# Minibinder variants against a Photorhabdus luminescens protein

The target is a protein, or possibly one domain of it, from Photorhabdus luminescens subsp. laumondii TTO1 (genome segment 1/17).

Target sequence: MIYVKNLSTEPVKVSVNKCGEEGREEYLALDCEDVKVWDLSDTHGFILSVIQKGIEKSYSASHNSFIIIFDDYVQDSGTNISHQEK

Starting binder sequence: QQQQQSPRELRQLRRDVRFFRRVLEKAEAQGGPKIVTFEDPVSGETFEVERIIIKNFLRNNAHLLQ

The predicted pose of the binder on its target:
Amino acid sequence: MIYVKNLSTEPVKVSVNKCGEEGREEYLALDCEDVKVWDLSDTHGFILSVIQKGIEKSYSASHNSFIIIFDDYVQDSGTNISHQEK
Amino acid sequence: QQQQQSPRELRQLRRDVRFFRRVLEKAEAQGGPKIVTFEDPVSGETFEVERIIIKNFLRNNAHLLQ
């Protein structure tokens, strides 16, 4: 499962895709303090895409990620994670 | 350790740490199921999360419990 909570001060949009070229899952809106969970049984890696203040950033996630989105950074299980460069 | 978080971010994170500590304590008292069910206090929605994920979150944030 991928757990995502928005603790930033603004609404964000979030999409989860498998690592690969074919993922175009819809973005879901996360208002402040909202939570979404993806129940994924795959062992592949995932890409978490976050639109925050009109800027899209992508992060590596696993099927056991616990994501918290802040204004200036994102954590997975309490550890800061870096976005991927395009 | 190397993270510099705002007072507001720390307050929000401490709130979540305390909440999930309580969730984990209840789950372990009930036989320690692999999947833990809890109700989010803001949304009222029920979520199912693997216990190991909650344990890792609490371990990595143990310094926020006083």
């Amino acid at each position: 499962m991928i757990y995502v909570k928005n603790l930033s001060t603004e609404p964000v949009k979030v999409s989860v895709n498998k690592c690969g070229e074919e993922g175009r899952e819809e973005y879901l809106a996360l208002d402040c303090e909202d939570v979404k969970v993806w129940d994924l049984s795959d062992t592949h890696g995932f890409i978490l895409s976050v639109i925050q203040k009109g800027i899209e950033k992508s992060y590596s996630a696993s099927h056991n990620s616990f994501i918290i989105i802040f204004d200036d950074y994102v954590q997975d299980s309490g550890t800061n994670i870096s976005h991927q460069e395009k | 350790q190397q993270q510099q978080q705002s007072p507001r971010e720390l307050r929000q994170l401490r709130r979540d740490v305390r909440f999930f500590r309580r969730v984990l304590e209840k789950a372990e008292a009930q036989g320690g199921p692999k999947i833990v069910t809890f109700e989010d206090p803001v949304s009222g929605e029920t979520f199912e999360v693997e216990r190991i994920i909650i344990k890792n979150f609490l371990r990595n944030n143990a310094h926020l419990l006083q």

Every structure and every effect on binding described here comes from computation, and none has been measured.

## The N-terminal loop and the start of helix 1

Q3A leaves predicted binding essentially unchanged, so the starting binder remains the template, the design on which the next variant is built. Binder Gln3, in the N-terminal loop, rests against target Asn80, which alanine hardly reaches. That contact appears dispensable.

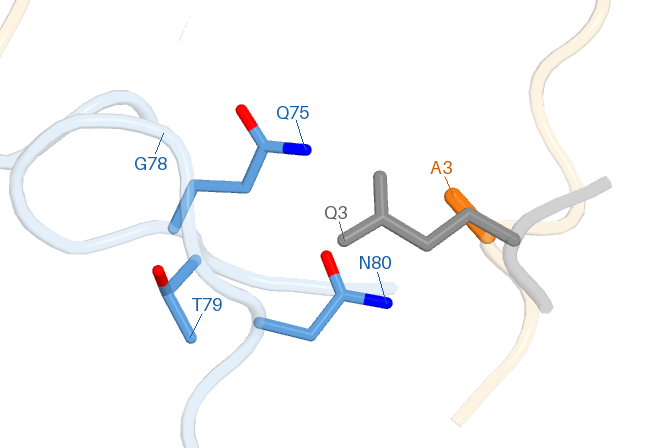
Q3A, with the old side chain in gray, the new one in orange, and target Gln75, Gly78, Thr79 and Asn80 in blue. Only one of the repeated predictions is pictured each time, with dashes for its possible hydrogen bonds; only those that persist from model to model count as bonds in the text.

Q5P gives a predicted gain and enters the template. Gln5 in the binder's loop lies against target Tyr73, while proline meets both Tyr73 and Phe70. Binder Gln3 gains contact with target Tyr73 and a backbone hydrogen bond to target Asn80, and binder Val49 reaches target Val37. A rigid, nonpolar ring plausibly suits this aromatic patch and steadies the loop.

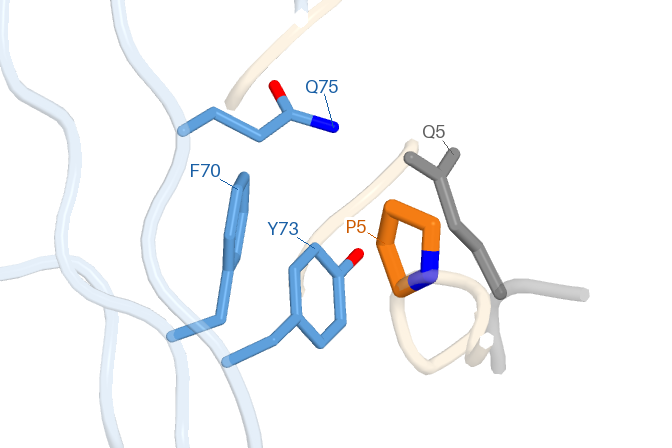
Q5P beside target Phe70, Tyr73 and Gln75.

E9Q is expected to hurt badly and is set aside. Binder Glu9, in helix 1, touches target Phe70 and hydrogen-bonds to the backbone of Asp71, despite their like charges. Glutamine bonds to target Asp71 and the Leu7 backbone but leaves Phe70. The binder's loop also loses its bond to target Asn80 and its proline's contact with target Tyr73. These losses may outweigh any relief from repulsion.

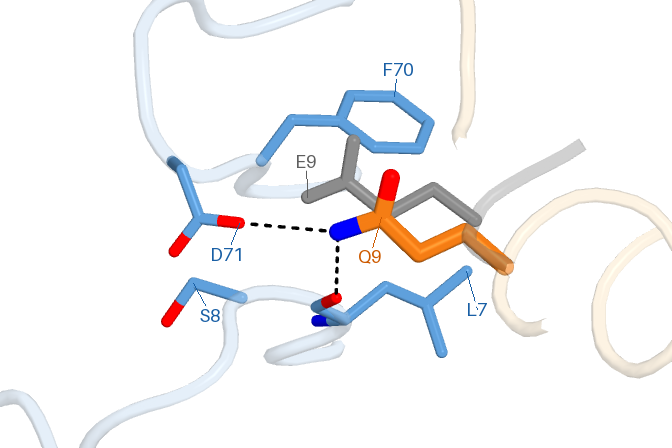
E9Q with target Leu7, Ser8, Phe70 and Asp71.

For Q3P with N61Q, the predicted effect is positive, and both are carried forward. Binder Pro3 stays against target Tyr73 but lacks the backbone hydrogen bond to Asn80. In helix 2, binder Asn61 only grazes target Ser77 and Gly78, and its replacement only grazes Gln75 and Gly78. These contacts do not explain the gain, and neither substitution can be credited alone.

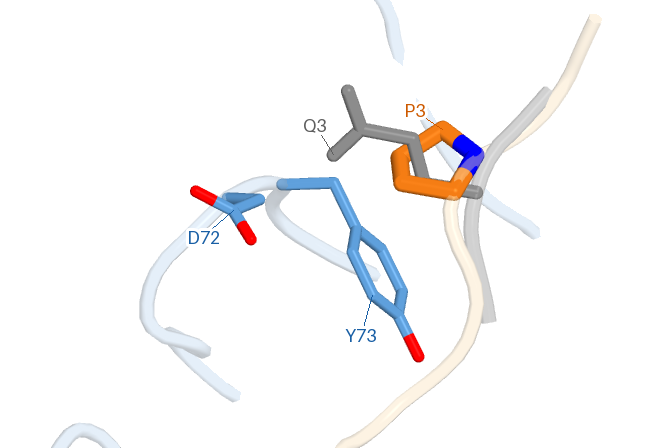
Q3P next to target Asp72 and Tyr73.

## Helix 1 and the surrounding contacts

L13N brings a large predicted loss, so the template keeps leucine. Binder Leu13 extends from helix 1 onto target Phe70, whereas with asparagine the binder cannot be placed reliably. A polar amide is probably a poor partner for this aromatic surface.

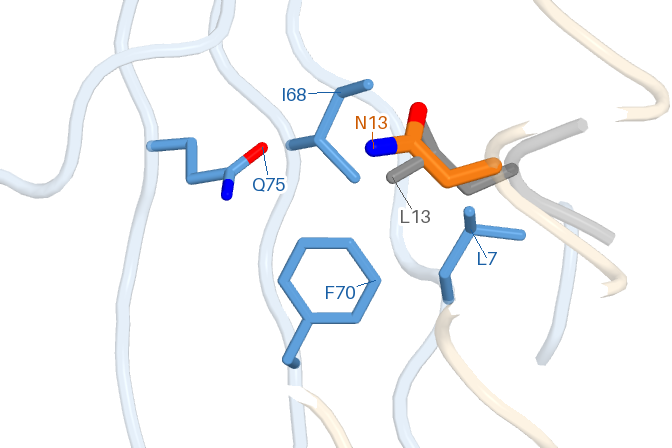
L13N among target Leu7, Ile68, Phe70 and Gln75.

The predicted effect of Q12K is neutral, and the template stands. Binder Gln12, in helix 1, lies against target Leu7 and hydrogen-bonds to Glu33. Lysine keeps the Leu7 contact, lies along Glu33 and forms a salt bridge with it. The cost of partly removing water from the charges may offset their attraction.

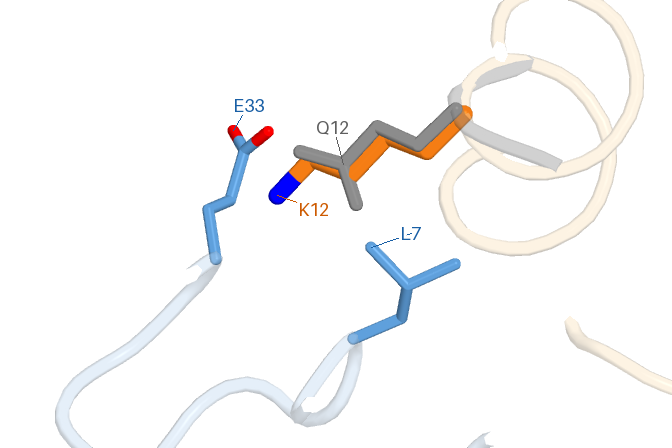
Q12K facing target Leu7 and Glu33.

Q12M is expected to make little difference and is not retained. Methionine touches target Leu7 and Glu33 without glutamine's hydrogen bond. Polar, charged and nonpolar side chains thus fare alike here, suggesting that a polar link to Glu33 is optional.

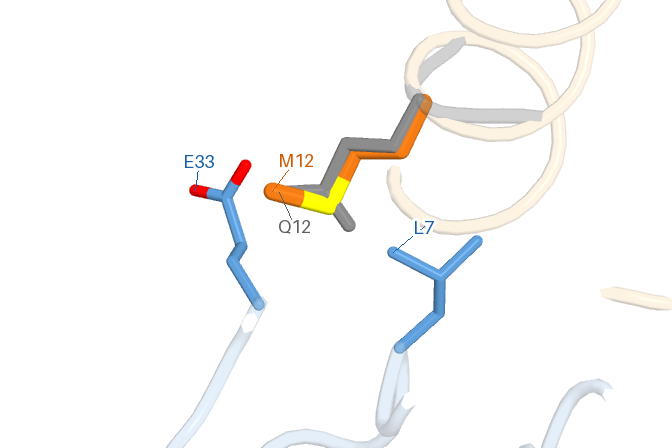
Q12M alongside target Leu7 and Glu33.

With F38V, the predicted effect is strongly negative, and phenylalanine stays. Binder Phe38, in strand 1, only brushes target Tyr3 in this template, and valine makes no consistent contact. Binder Phe47 picks up target Tyr3, but binder Val49 leaves target Val37, and binder Arg15 loses both its salt bridge to target Glu33 and its proximity to target Lys5. So light a direct contact hardly explains the loss; the ring may instead support the binder's own packing.

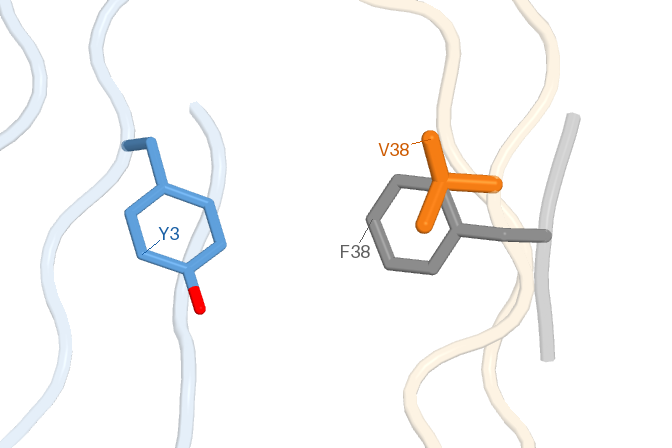
F38V near target Tyr3.

L13F is expected to hurt and is dropped. Where binder Leu13 meets target Phe70, phenylalanine also reaches target Phe66, Ile68, Gln75, Ser77 and Gly78, but the binder sits in a different pose. The ring may be too bulky for the original arrangement. Taken with L13N, this suggests that both size and nonpolar character matter.

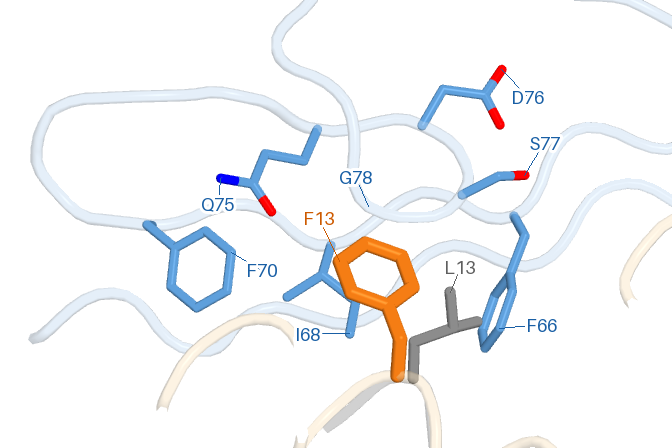
L13F, with the old binder laid onto the new pose, near target Phe66, Ile68, Phe70, Gln75, Ser77 and Gly78.

E9Y produces a large predicted loss and is not kept. No dependable pose emerges, so what replaces glutamate's contacts with target Phe70 and the Asp71 backbone is unknown. Since the similarly sized glutamine also fares badly, bulk alone is unlikely to explain this position's sensitivity.

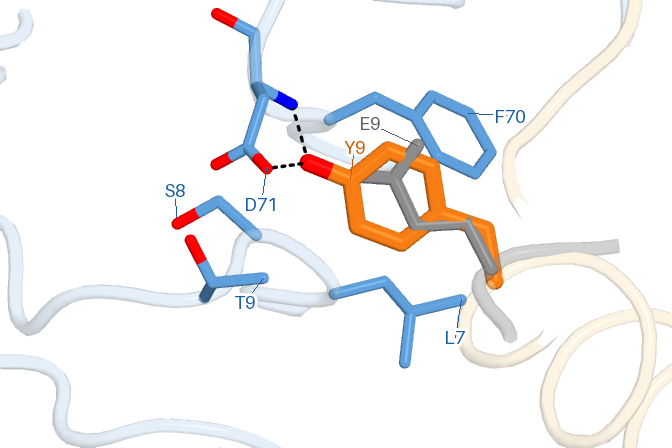
E9Y with target Leu7, Ser8, Thr9, Phe70 and Asp71.

Together, Q4I and F57L are expected to hurt severely, and neither is retained. In the template, binder Gln4 in the loop skims target Tyr73, while binder Phe57 in helix 2 rests on target Phe66 and Ile68. The variant has no reliable placement. Loss of the aromatic ring is a plausible cause, but the two substitutions are not separated.

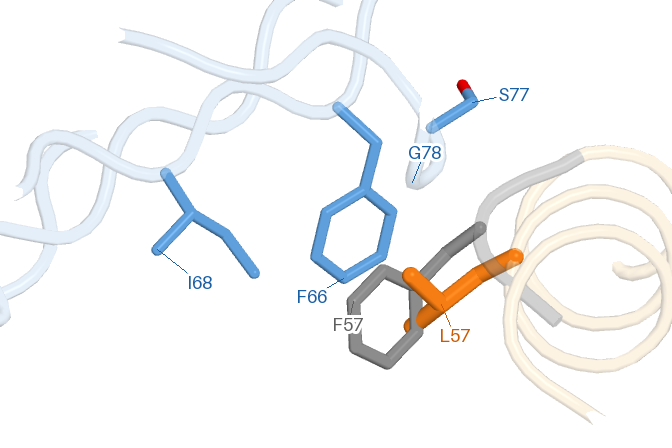
F57L beside target Phe66, Ile68, Ser77 and Gly78.

Pairing P3Q with Q12K yields no appreciable predicted change, leaving the template as it is. Binder Gln3 keeps contact with target Tyr73 and restores the backbone hydrogen bond to Asn80, while binder Lys12 again forms a salt bridge with target Glu33. Because Q12K alone is also neutral, proline at position 3 seems unnecessary, at least in this background.

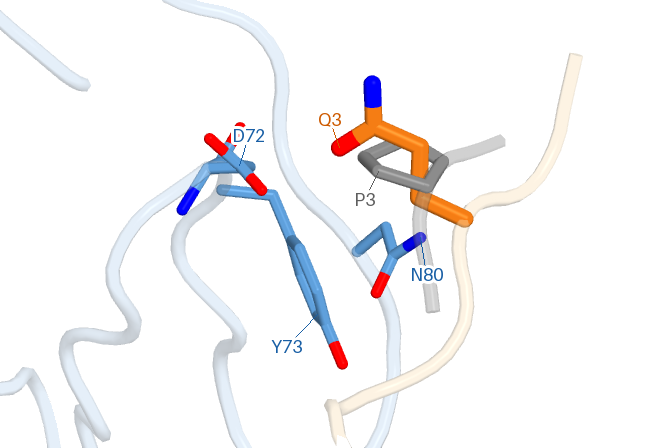
P3Q near target Asp72, Tyr73 and Asn80.

## Helix 2 and the contact face of helix 1

I53M is expected to help, and this variant becomes the template. Binder Ile53, in helix 2, contacts target Asn64 and Phe66; methionine keeps both and extends to target Met1. Binder Val49 also gains contact with target Tyr3, and binder Gln61 hydrogen-bonds to target Gln75. The longer, flexible side chain probably fills space that branched isoleucine cannot reach.

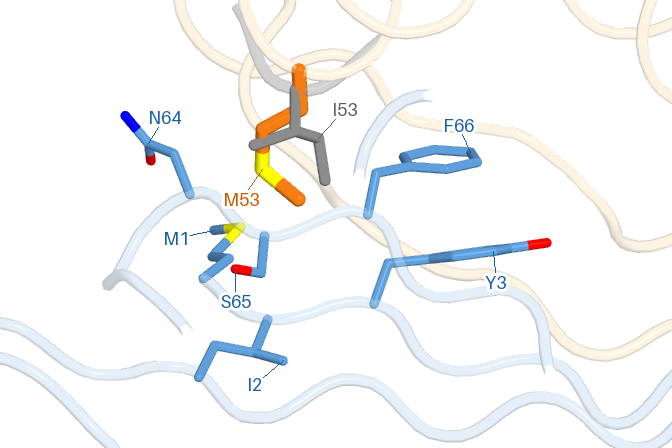
I53M among target Met1, Tyr3, Asn64 and Phe66.

R15A with N60T has a neutral predicted effect and is not carried forward. Alanine in helix 1 removes binder Arg15's salt bridge with target Glu33, but also its like-charge approach to target Lys5, and these changes may cancel. In helix 2, binder Thr60 preserves asparagine's hydrogen bond to the target Ser77 backbone and its contact with Gly78.

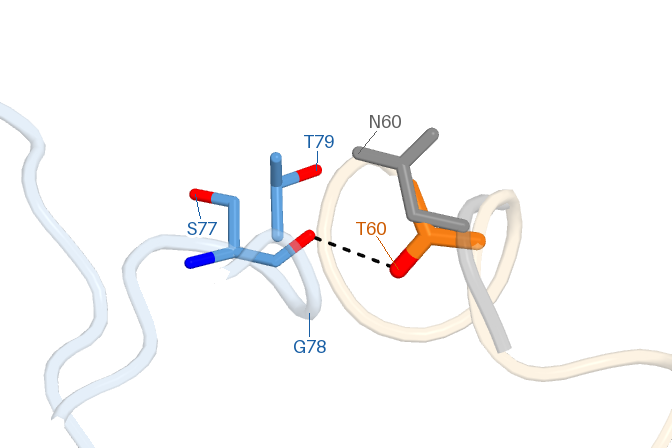
N60T next to target Ser77, Gly78 and Thr79.

Combining E9I and M53N gives a predicted loss, so the template holds. Binder Ile9 touches target Leu7, Thr9 and Phe70 but loses the hydrogen bond to the Asp71 backbone. Binder Asn53 bonds to the target Asn64 backbone and keeps Phe66, while giving up Met1. Among other shifts, binder Leu13 gains contact with target Leu7, but binder Asp16 and Phe20 stop packing against target Lys5 and Tyr3, respectively. Either substitution, or both, could be responsible.

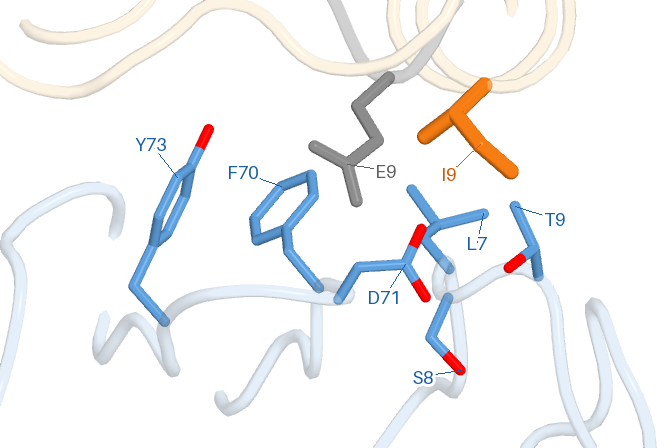
E9I with target Leu7, Thr9, Phe70, Asp71 and Tyr73.

The predicted effect of F20Y is negative, and it is set aside. Binder Phe20, in helix 1, sits against target Tyr3 and Phe66. Tyrosine keeps Phe66 but exchanges packing against Tyr3 for a hydrogen bond. Binder Asp40 gains a salt bridge with target Lys5, while binder Asp16, Val49 and Gln61 lose packing against target Lys5, Val37 and Gly78, respectively. The added hydroxyl seems to disturb a close nonpolar fit.

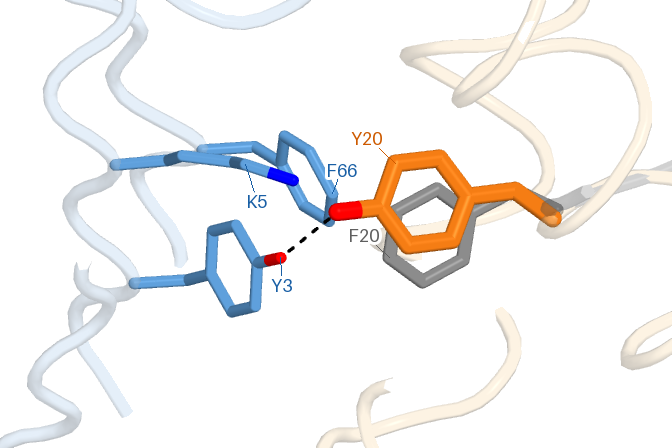
F20Y facing target Tyr3, Lys5 and Phe66.

N56V and N60H, both in helix 2, are together expected to hurt and are not kept. Binder residue 56 scarcely meets target Ser77 in either form, and binder His60 retains the hydrogen bond to the target Ser77 backbone and the contact with Gly78. Only binder Gln2's contact with target Asn80 disappears, leaving the loss largely unexplained.

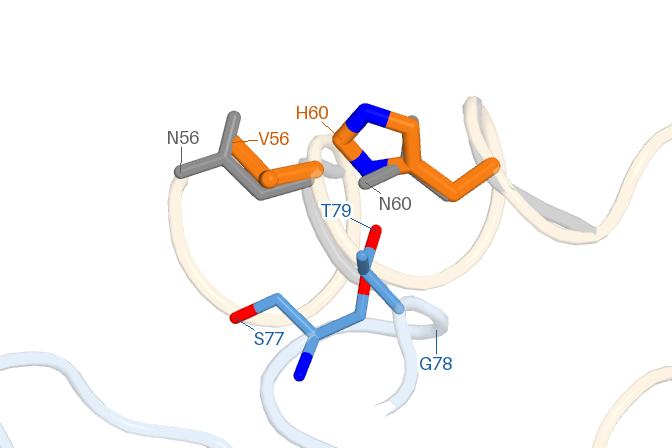
N60H and N56V beside target Ser77, Gly78 and Thr79.

Q12L with Q61N leaves predicted binding about level, and the template is unchanged. Binder Leu12 stays against target Leu7 without the hydrogen bond to Glu33. Binder Asn61 loses glutamine's bond to target Gln75 and barely reaches Gly78, and binder Phe57 loses contact with target Ser77. Neither hydrogen bond appears essential, although opposing effects could be hidden in the pair.

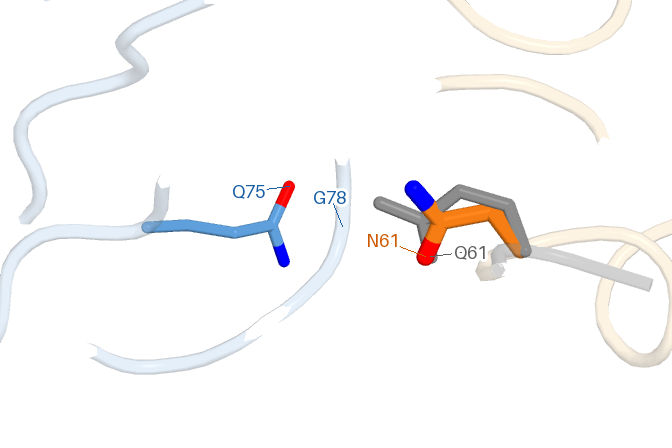
Q61N near target Gln75 and Gly78.

## The whole interface

The best design carries Q3P, Q5P, I53M and N61Q. It shows a large predicted gain over the starting binder, and its interface is modelled with confidence.

Final binder sequence: QQPQPSPRELRQLRRDVRFFRRVLEKAEAQGGPKIVTFEDPVSGETFEVERIMIKNFLRNQAHLLQ

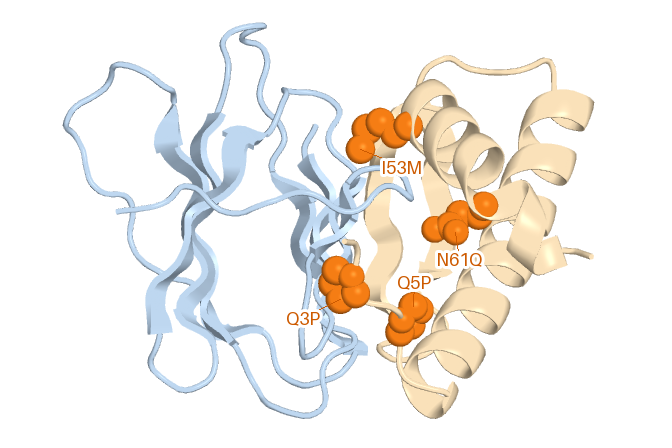
The final complex, with the target in pale blue, the binder in pale orange and side chains that differ from the start as orange spheres.

The predictions favor closely fitted nonpolar side chains over the target's aromatic residues. Binder Pro5 suits the patch around target Tyr73, and a long, flexible Met53 spans target Met1, Asn64 and Phe66; each gives a predicted gain alone. They also favor keeping binder Leu13 against target Phe70, binder Phe20 against target Tyr3 and Phe66, and binder Phe38 beside target Tyr3. Binder Phe57 probably belongs with these, though its evidence comes from a paired substitution. At binder position 9, glutamate is preferred despite the nearby target Asp71.

The substitutions to avoid, on these predictions, are asparagine or phenylalanine at binder position 13, tyrosine at 20, valine at 38, and glutamine or tyrosine at 9, along with the pairs Q4I/F57L, E9I/M53N and N56V/N60H. Binder positions 3 and 12 accept varied chemistry, and positions 15, 60 and 61 tolerate certain changes in combination. Across the series, an added hydrogen bond or salt bridge is no assurance of a predicted gain, particularly where existing packing is lost.